# Nanobody recognition of an HCP-like protein from Rhizophagus

Target, an HCP-like protein from Rhizophagus, or possibly one domain of it: MDFDINEVKYWYQKSAEIDNKVALYKLGEIFELGNGVNQNEIKAFYFYKLAAEKGCANGKYKLAYYFLHGIIVDVDKKKAFNLYKEAVEEGHENAQKSLALLLEKGEDK

Starting nanobody (VHH): QVQLQESGGGLVQPGGSLRLSCAASGTLASIDRLGWYRQAPGKERELVASIRNSGLISYAESVEGRFTISRDNVKNTLYLQMNSLKPEDTAMYYCRDLKATSWGQGTQVTVSS

The two are predicted to dock like this:
Amino acid sequence: MDFDINEVKYWYQKSAEIDNKVALYKLGEIFELGNGVNQNEIKAFYFYKLAAEKGCANGKYKLAYYFLHGIIVDVDKKKAFNLYKEAVEEGHENAQKSLALLLEKGEDK
Amino acid sequence: QVQLQESGGGLVQPGGSLRLSCAASGTLASIDRLGWYRQAPGKERELVASIRNSGLISYAESVEGRFTISRDNVKNTLYLQMNSLKPEDTAMYYCRDLKATSWGQGTQVTVSS
Repeated sequence: MDFDINEVKYWYQKSAEIDNKVALYKLGEIFELGNGVNQNEIKAFYFYKLAAEKGCANGKYKLAYYFLHGIIVDVDKKKAFNLYKEAVEEGHENAQKSLALLLEKGEDK
Repeated sequence: QVQLQESGGGLVQPGGSLRLSCAASGTLASIDRLGWYRQAPGKERELVASIRNSGLISYAESVEGRFTISRDNVKNTLYLQMNSLKPEDTAMYYCRDLKATSWGQGTQVTVSS
């Protein structure tokens, strides 16, 4: 099934116009997984960052993973910890597991 | 310790092409994630292209369709083919192991009409 480039452009425009943190997070997933587009970690990071800046807990969780593991960005364990903590405060279950693991390893500093 | 050295920059007209090279002093294949960054005067460095040993390639939107990253693990060289160059592409270009903490000297690309 061919992915329509005009459909991708539409969602880019729609996200910018509405400033919708959920749509930005979904764009991050689309590019991370390559669902109907070529997989692209740089674009995935960009959209997760925008989603996190707008307060999306899923966006914060994914962004933290990129910083923790140095995926297309330099490793920053302190930033990853803070992002997981913010996501946990919003009820994010997988961020809770990730945060607990960091605390056990003493990587909260 | 693999060291990386950039070359191939220069002055070109808008619409022109350049090919940047990044020569490794050791085994390039030992580095999973390689990338090209650029820094224009007064701006932050940005990652414009990356490549993994798996073959996964990622581009920044500003260069997608115009730049092509490739690696030759036999020649121990990373490349950036830059086509349809614009004045906005004027910058110092760096190659780096994405996990490294240091930077090379870079190679200057200047696109001027």

The target site combines helical residues E41, I42, K43, Y46 and F47 with loop residues Q39, N40, I71, I72 and D74. Numbering runs sequentially along each chain and follows no antibody scheme. All structures and binding effects here are computed, not measured. The starting nanobody, which cannot be placed reliably on the target, serves as the first running best.

## 1. Y59D

With Y59D, predicted binding gets better, and the mutation is carried forward. The nanobody now adopts a defined pose, in which D59 of CDR2 hydrogen-bonds to target N40, including through the backbone, and forms a salt bridge with target K43. A short carboxylate plausibly suits this neighbouring amide and amine better than a bulky tyrosine.

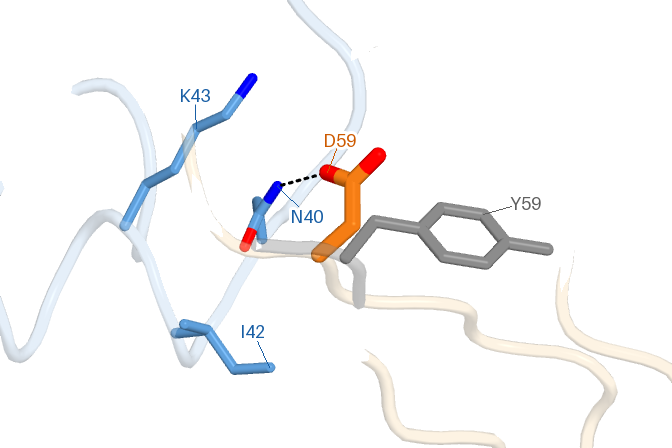
Y59D beside target N40, I42 and K43, with the old side chain gray, the new one orange and target residues blue. Dashes in these pictures mark polar contacts in a single prediction; a bond that most other predictions lack is treated as absent in the text.

## 2. S50R

The predicted effect of S50R on binding, judged against the running best, is a reduction. In CDR2, S50 grazes target I42 and I72, whereas the arginine variant has no dependable pose. A long, charged side chain probably fits poorly against these hydrophobic residues.

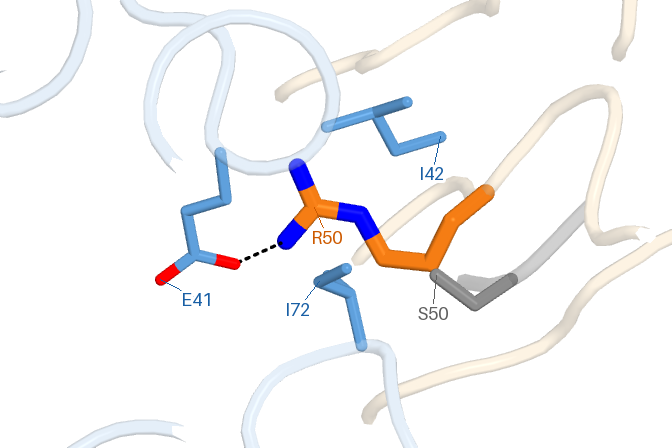
S50R with target E41, I42 and I72.

## 3. L98Y

The L98Y binder is predicted to underperform the running best by a wide margin. L98 in CDR3 rests against target I72, and with tyrosine the placement becomes uncertain. The larger, more polar ring may be unable to reproduce this aliphatic fit.

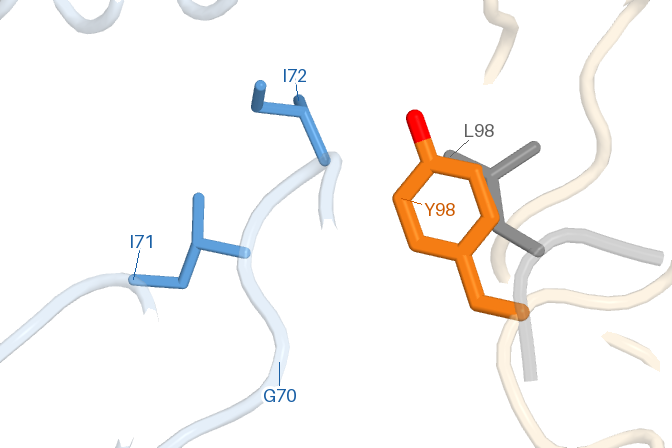
L98Y with target G70, I71 and I72.

## 4. L56I

Predicted affinity after L56I stands about level with that of the running best, which is retained. L56 in CDR2 lies against target Q39, while isoleucine only brushes it, and binder R52 loses its salt bridge to target E41. The contacts alone do not explain why these losses cost so little.

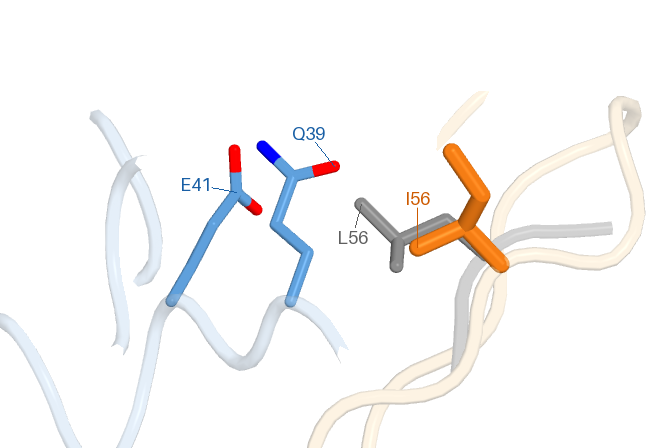
L56I with target Q39 and E41.

## 5. A100D

For the A100D variant, we would expect binding roughly on par with the running best's, so alanine stays. Either residue at this CDR3 position makes only glancing contact with target D74. Like charges might repel, but the position seems too peripheral for that to matter.

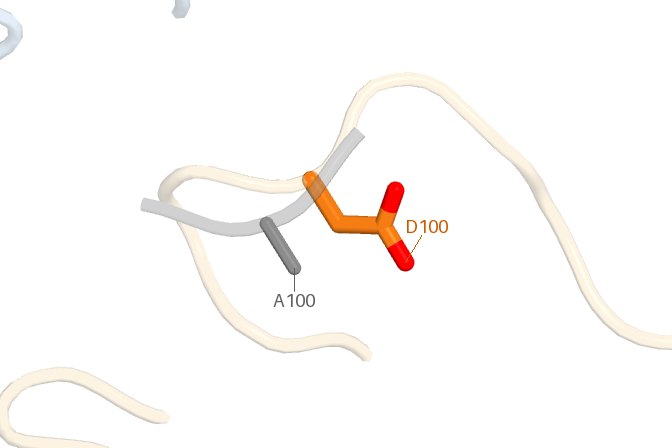
A100D, with no target residue near enough to draw.

## 6. S58L

When it comes to S58L, predicted binding gets much worse. S58 in CDR2 nestles against target N40 and I42 and hydrogen-bonds to the backbone of target E41. The leucine variant lacks a reliable pose, plausibly because it adds bulk and removes the hydroxyl in a close-fitting spot.

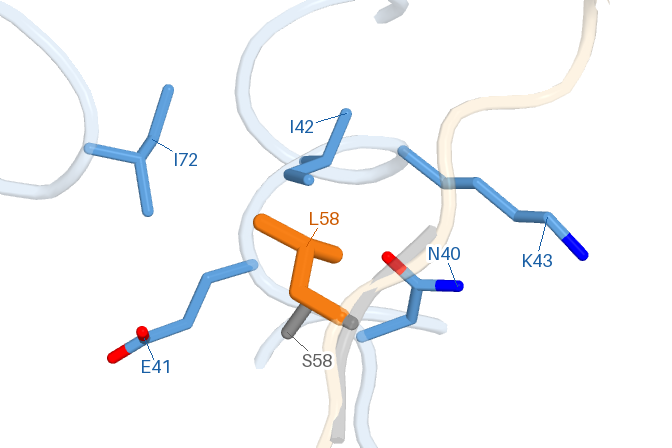
S58L laid onto the earlier design's pose, with target N40, E41, I42, K43 and I72.

## 7. D59M

The computed effect of D59M is a reduction in binding relative to the running best. Aspartate at this CDR2 position engages target N40 and K43, but with methionine no convincing pose emerges. An uncharged thioether cannot form the salt bridge and hydrogen-bonds poorly, which may account for the loss.

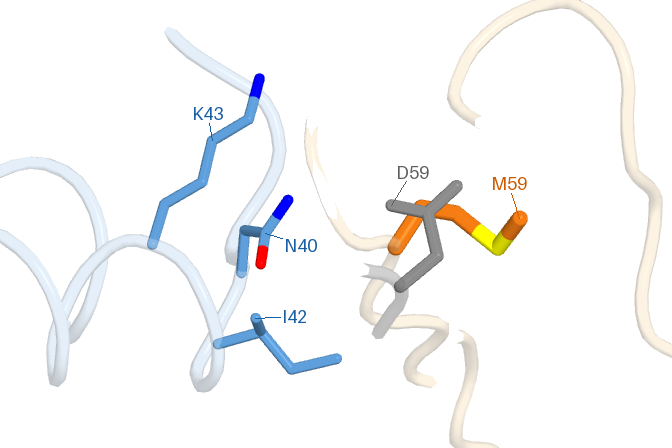
D59M with target N40, I42 and K43.

## 8. I57L

The I57L binder is predicted to outperform the running best by far, and takes its place. The local change in CDR2 is modest: isoleucine skims target Q39, and leucine skims both Q39 and N40. Elsewhere, framework E61 comes to rest on target Y46 and F47, while binder E64 loses a salt bridge to target K43. Moving the side-chain branch away from the backbone may let the nanobody seat differently, though the light contacts at position 57 cannot explain so large a gain.

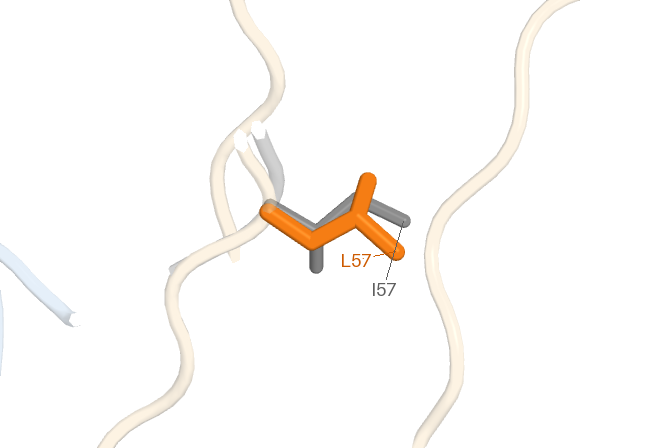
I57L, with no target residue close enough to show.

## 9. R33S

Predicted affinity after R33S stands above that of the running best, so serine is carried forward. R33 in CDR1 hydrogen-bonds to the backbone of target G70, whereas serine has no lasting target contact. The contacts do not explain the gain; perhaps accommodating a long, flexible cation costs more than its hydrogen bond returns.

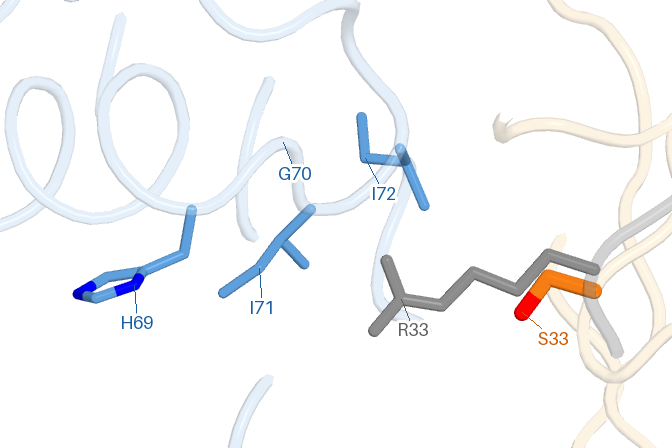
R33S with target H69, G70, I71 and I72.

## 10. S58K

For the S58K variant, we would expect binding far weaker than the running best's. S58 of CDR2 fits against target N40, E41 and I42 and hydrogen-bonds to the E41 backbone; lysine leaves the pose unresolved. Since both a hydrophobic and a charged replacement fare badly, the position probably needs serine's small size, its hydroxyl, or both.

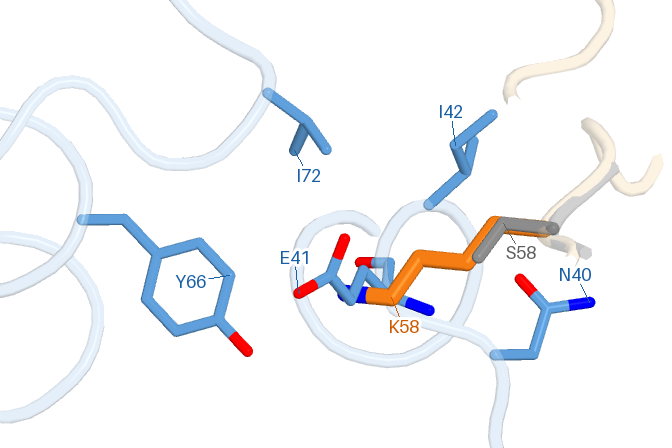
S58K laid onto the earlier design's pose, with target N40, E41, I42, Y66 and I72.

## 11. S54N

With S54N, predicted binding stays about where it was, and serine is retained. Neither residue at this CDR2 position keeps hold of the target, so exchanging one small polar group for another presumably changes little.

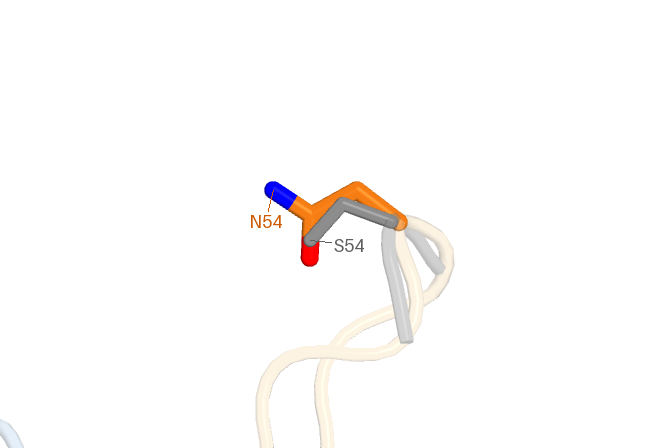
S54N, with no target residue within drawing range.

## 12. A100S

The predicted effect of A100S, judged against the running best, is essentially neutral, and it is not kept. Like alanine, serine at this CDR3 position just grazes target D74. Binder E61 gains a salt bridge to target K43, with no evident benefit. Together with A100D, this suggests a tolerant position at the edge of the interface.

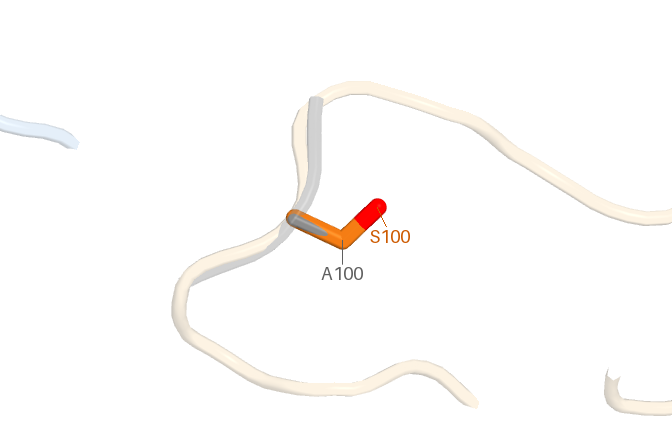
A100S, with no target residue near enough to draw.

## 13. K99R

The K99R binder is predicted to perform much like the running best, so lysine remains. The mutation preserves a positive charge in CDR3, and neither side chain engages the target consistently, although the adjacent binder residue L98 does.

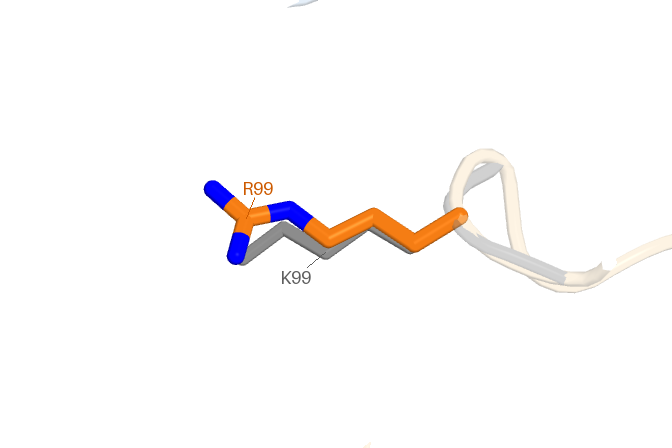
K99R, with the old binder laid onto the new pose and no target residue close enough to show.

## 14. D32E

Computed affinity after D32E is about level with that of the running best, and aspartate stays. This CDR1 acid has no persistent partner on the target at either length, so the extra methylene probably has little to disturb.

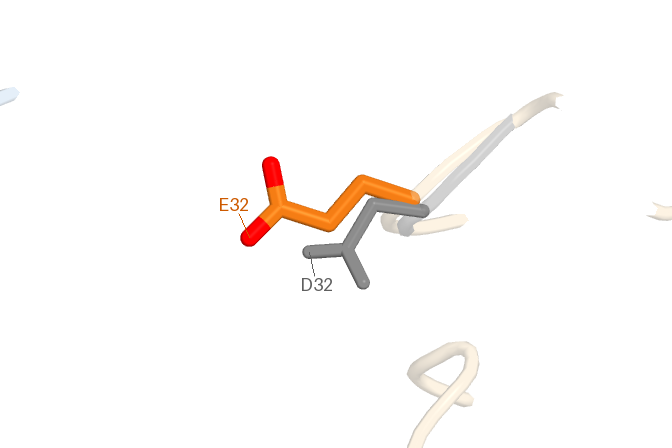
D32E, with no target residue within drawing range.

## 15. R96H

For the R96H variant, we would expect much weaker binding than the running best's. R96 in CDR3 forms a salt bridge with target D74, and the histidine variant cannot be positioned with confidence. Shorter and mostly uncharged at neutral pH, histidine probably cannot sustain that pairing.

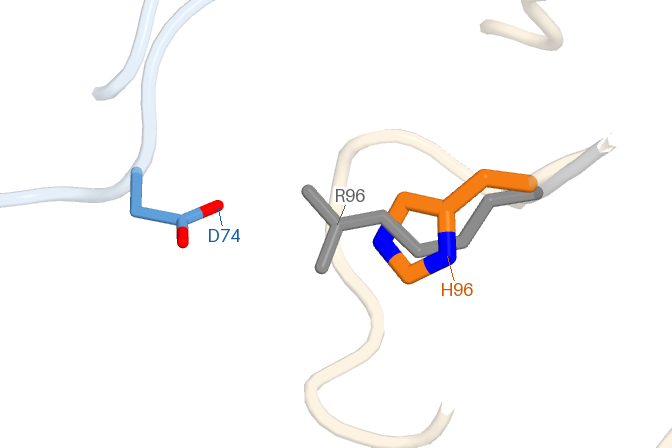
R96H laid onto the earlier design's pose, with target D74.

## 16. L57K

When it comes to L57K, predicted binding gets worse. Leucine at this CDR2 position lightly touches target Q39 and N40, and lysine reaches only Q39. Such faint contacts explain little, but since isoleucine also fares worse, the preference seems to involve leucine's shape and not hydrophobicity alone.

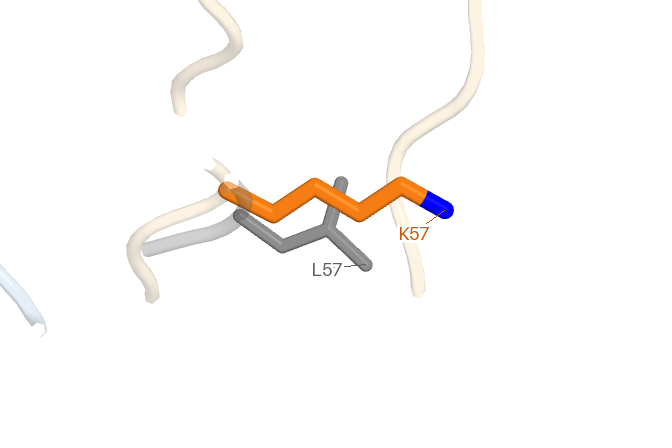
L57K, with no target residue near enough to draw.

## 17. D59E

The predicted effect of D59E, judged against the running best, is a reduction in binding. Glutamate at this CDR2 position keeps the backbone hydrogen bond to target N40 but loses the other hydrogen bonding to N40 and the salt bridge to target K43. Binder E61 pairs with K43 instead, apparently without making up the loss. Charge alone seems insufficient: the extra methylene probably puts the carboxylate out of register.

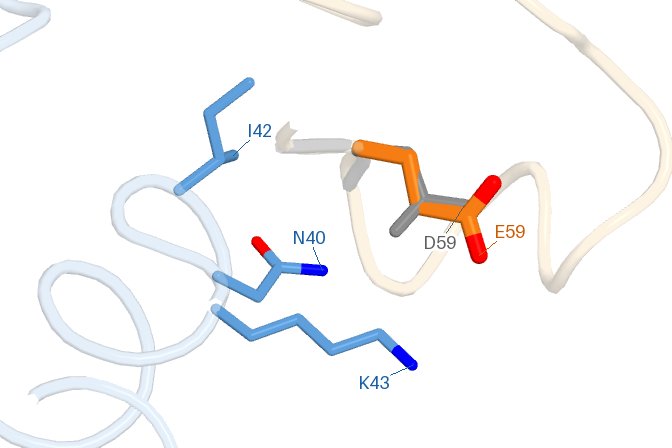
D59E, with the old binder laid onto the new pose, beside target N40, I42 and K43.

## The resulting design

The best design overall carries R33S, I57L and Y59D: QVQLQESGGGLVQPGGSLRLSCAASGTLASIDSLGWYRQAPGKERELVASIRNSGLLSDAESVEGRFTISRDNVKNTLYLQMNSLKPEDTAMYYCRDLKATSWGQGTQVTVSS

It is predicted to bind far better than the starting nanobody, and its modelled interface is moderately confident.

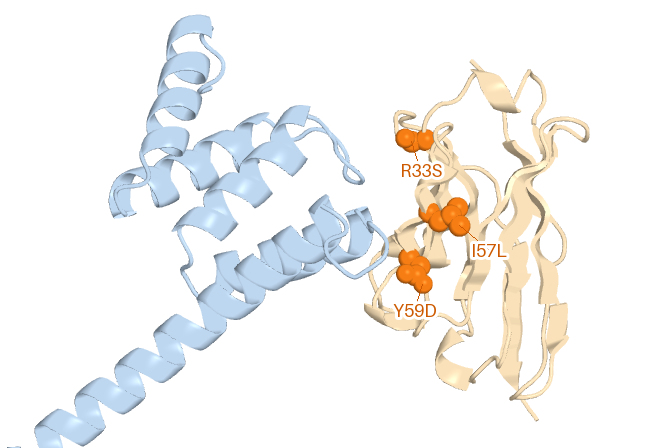
The whole final complex, with the target pale blue, the binder pale orange and side chains that differ from the start as orange spheres.

## What the target wants from a binder

The predictions favor a CDR2 closely fitted to the target stretch from Q39 to K43. Binder position 58 suits serine, small and able to hydrogen-bond to the backbone of target E41. Position 59 suits aspartate, with the charge and length to engage target N40 and K43 together. Leucine is preferred at binder position 57 and serine over arginine at 33, for reasons the direct contacts leave open.

In CDR3, the predictions favor a long cation, R96, opposite target D74, and an aliphatic side chain, L98, against target I72. Binder L56 lies against target Q39 and E41, with isoleucine about as good. The model also places binder L47 on target I42 and I72, binder R52 in a salt bridge with target E41, and binder E61 on target Y46, though these positions are not mutated.

Binder positions 32, 54, 99 and 100 appear indifferent to the mutations tried. The predictions argue against lysine at 57, replacing aspartate at 59, histidine at 96 and added bulk at 50, 58 or 98.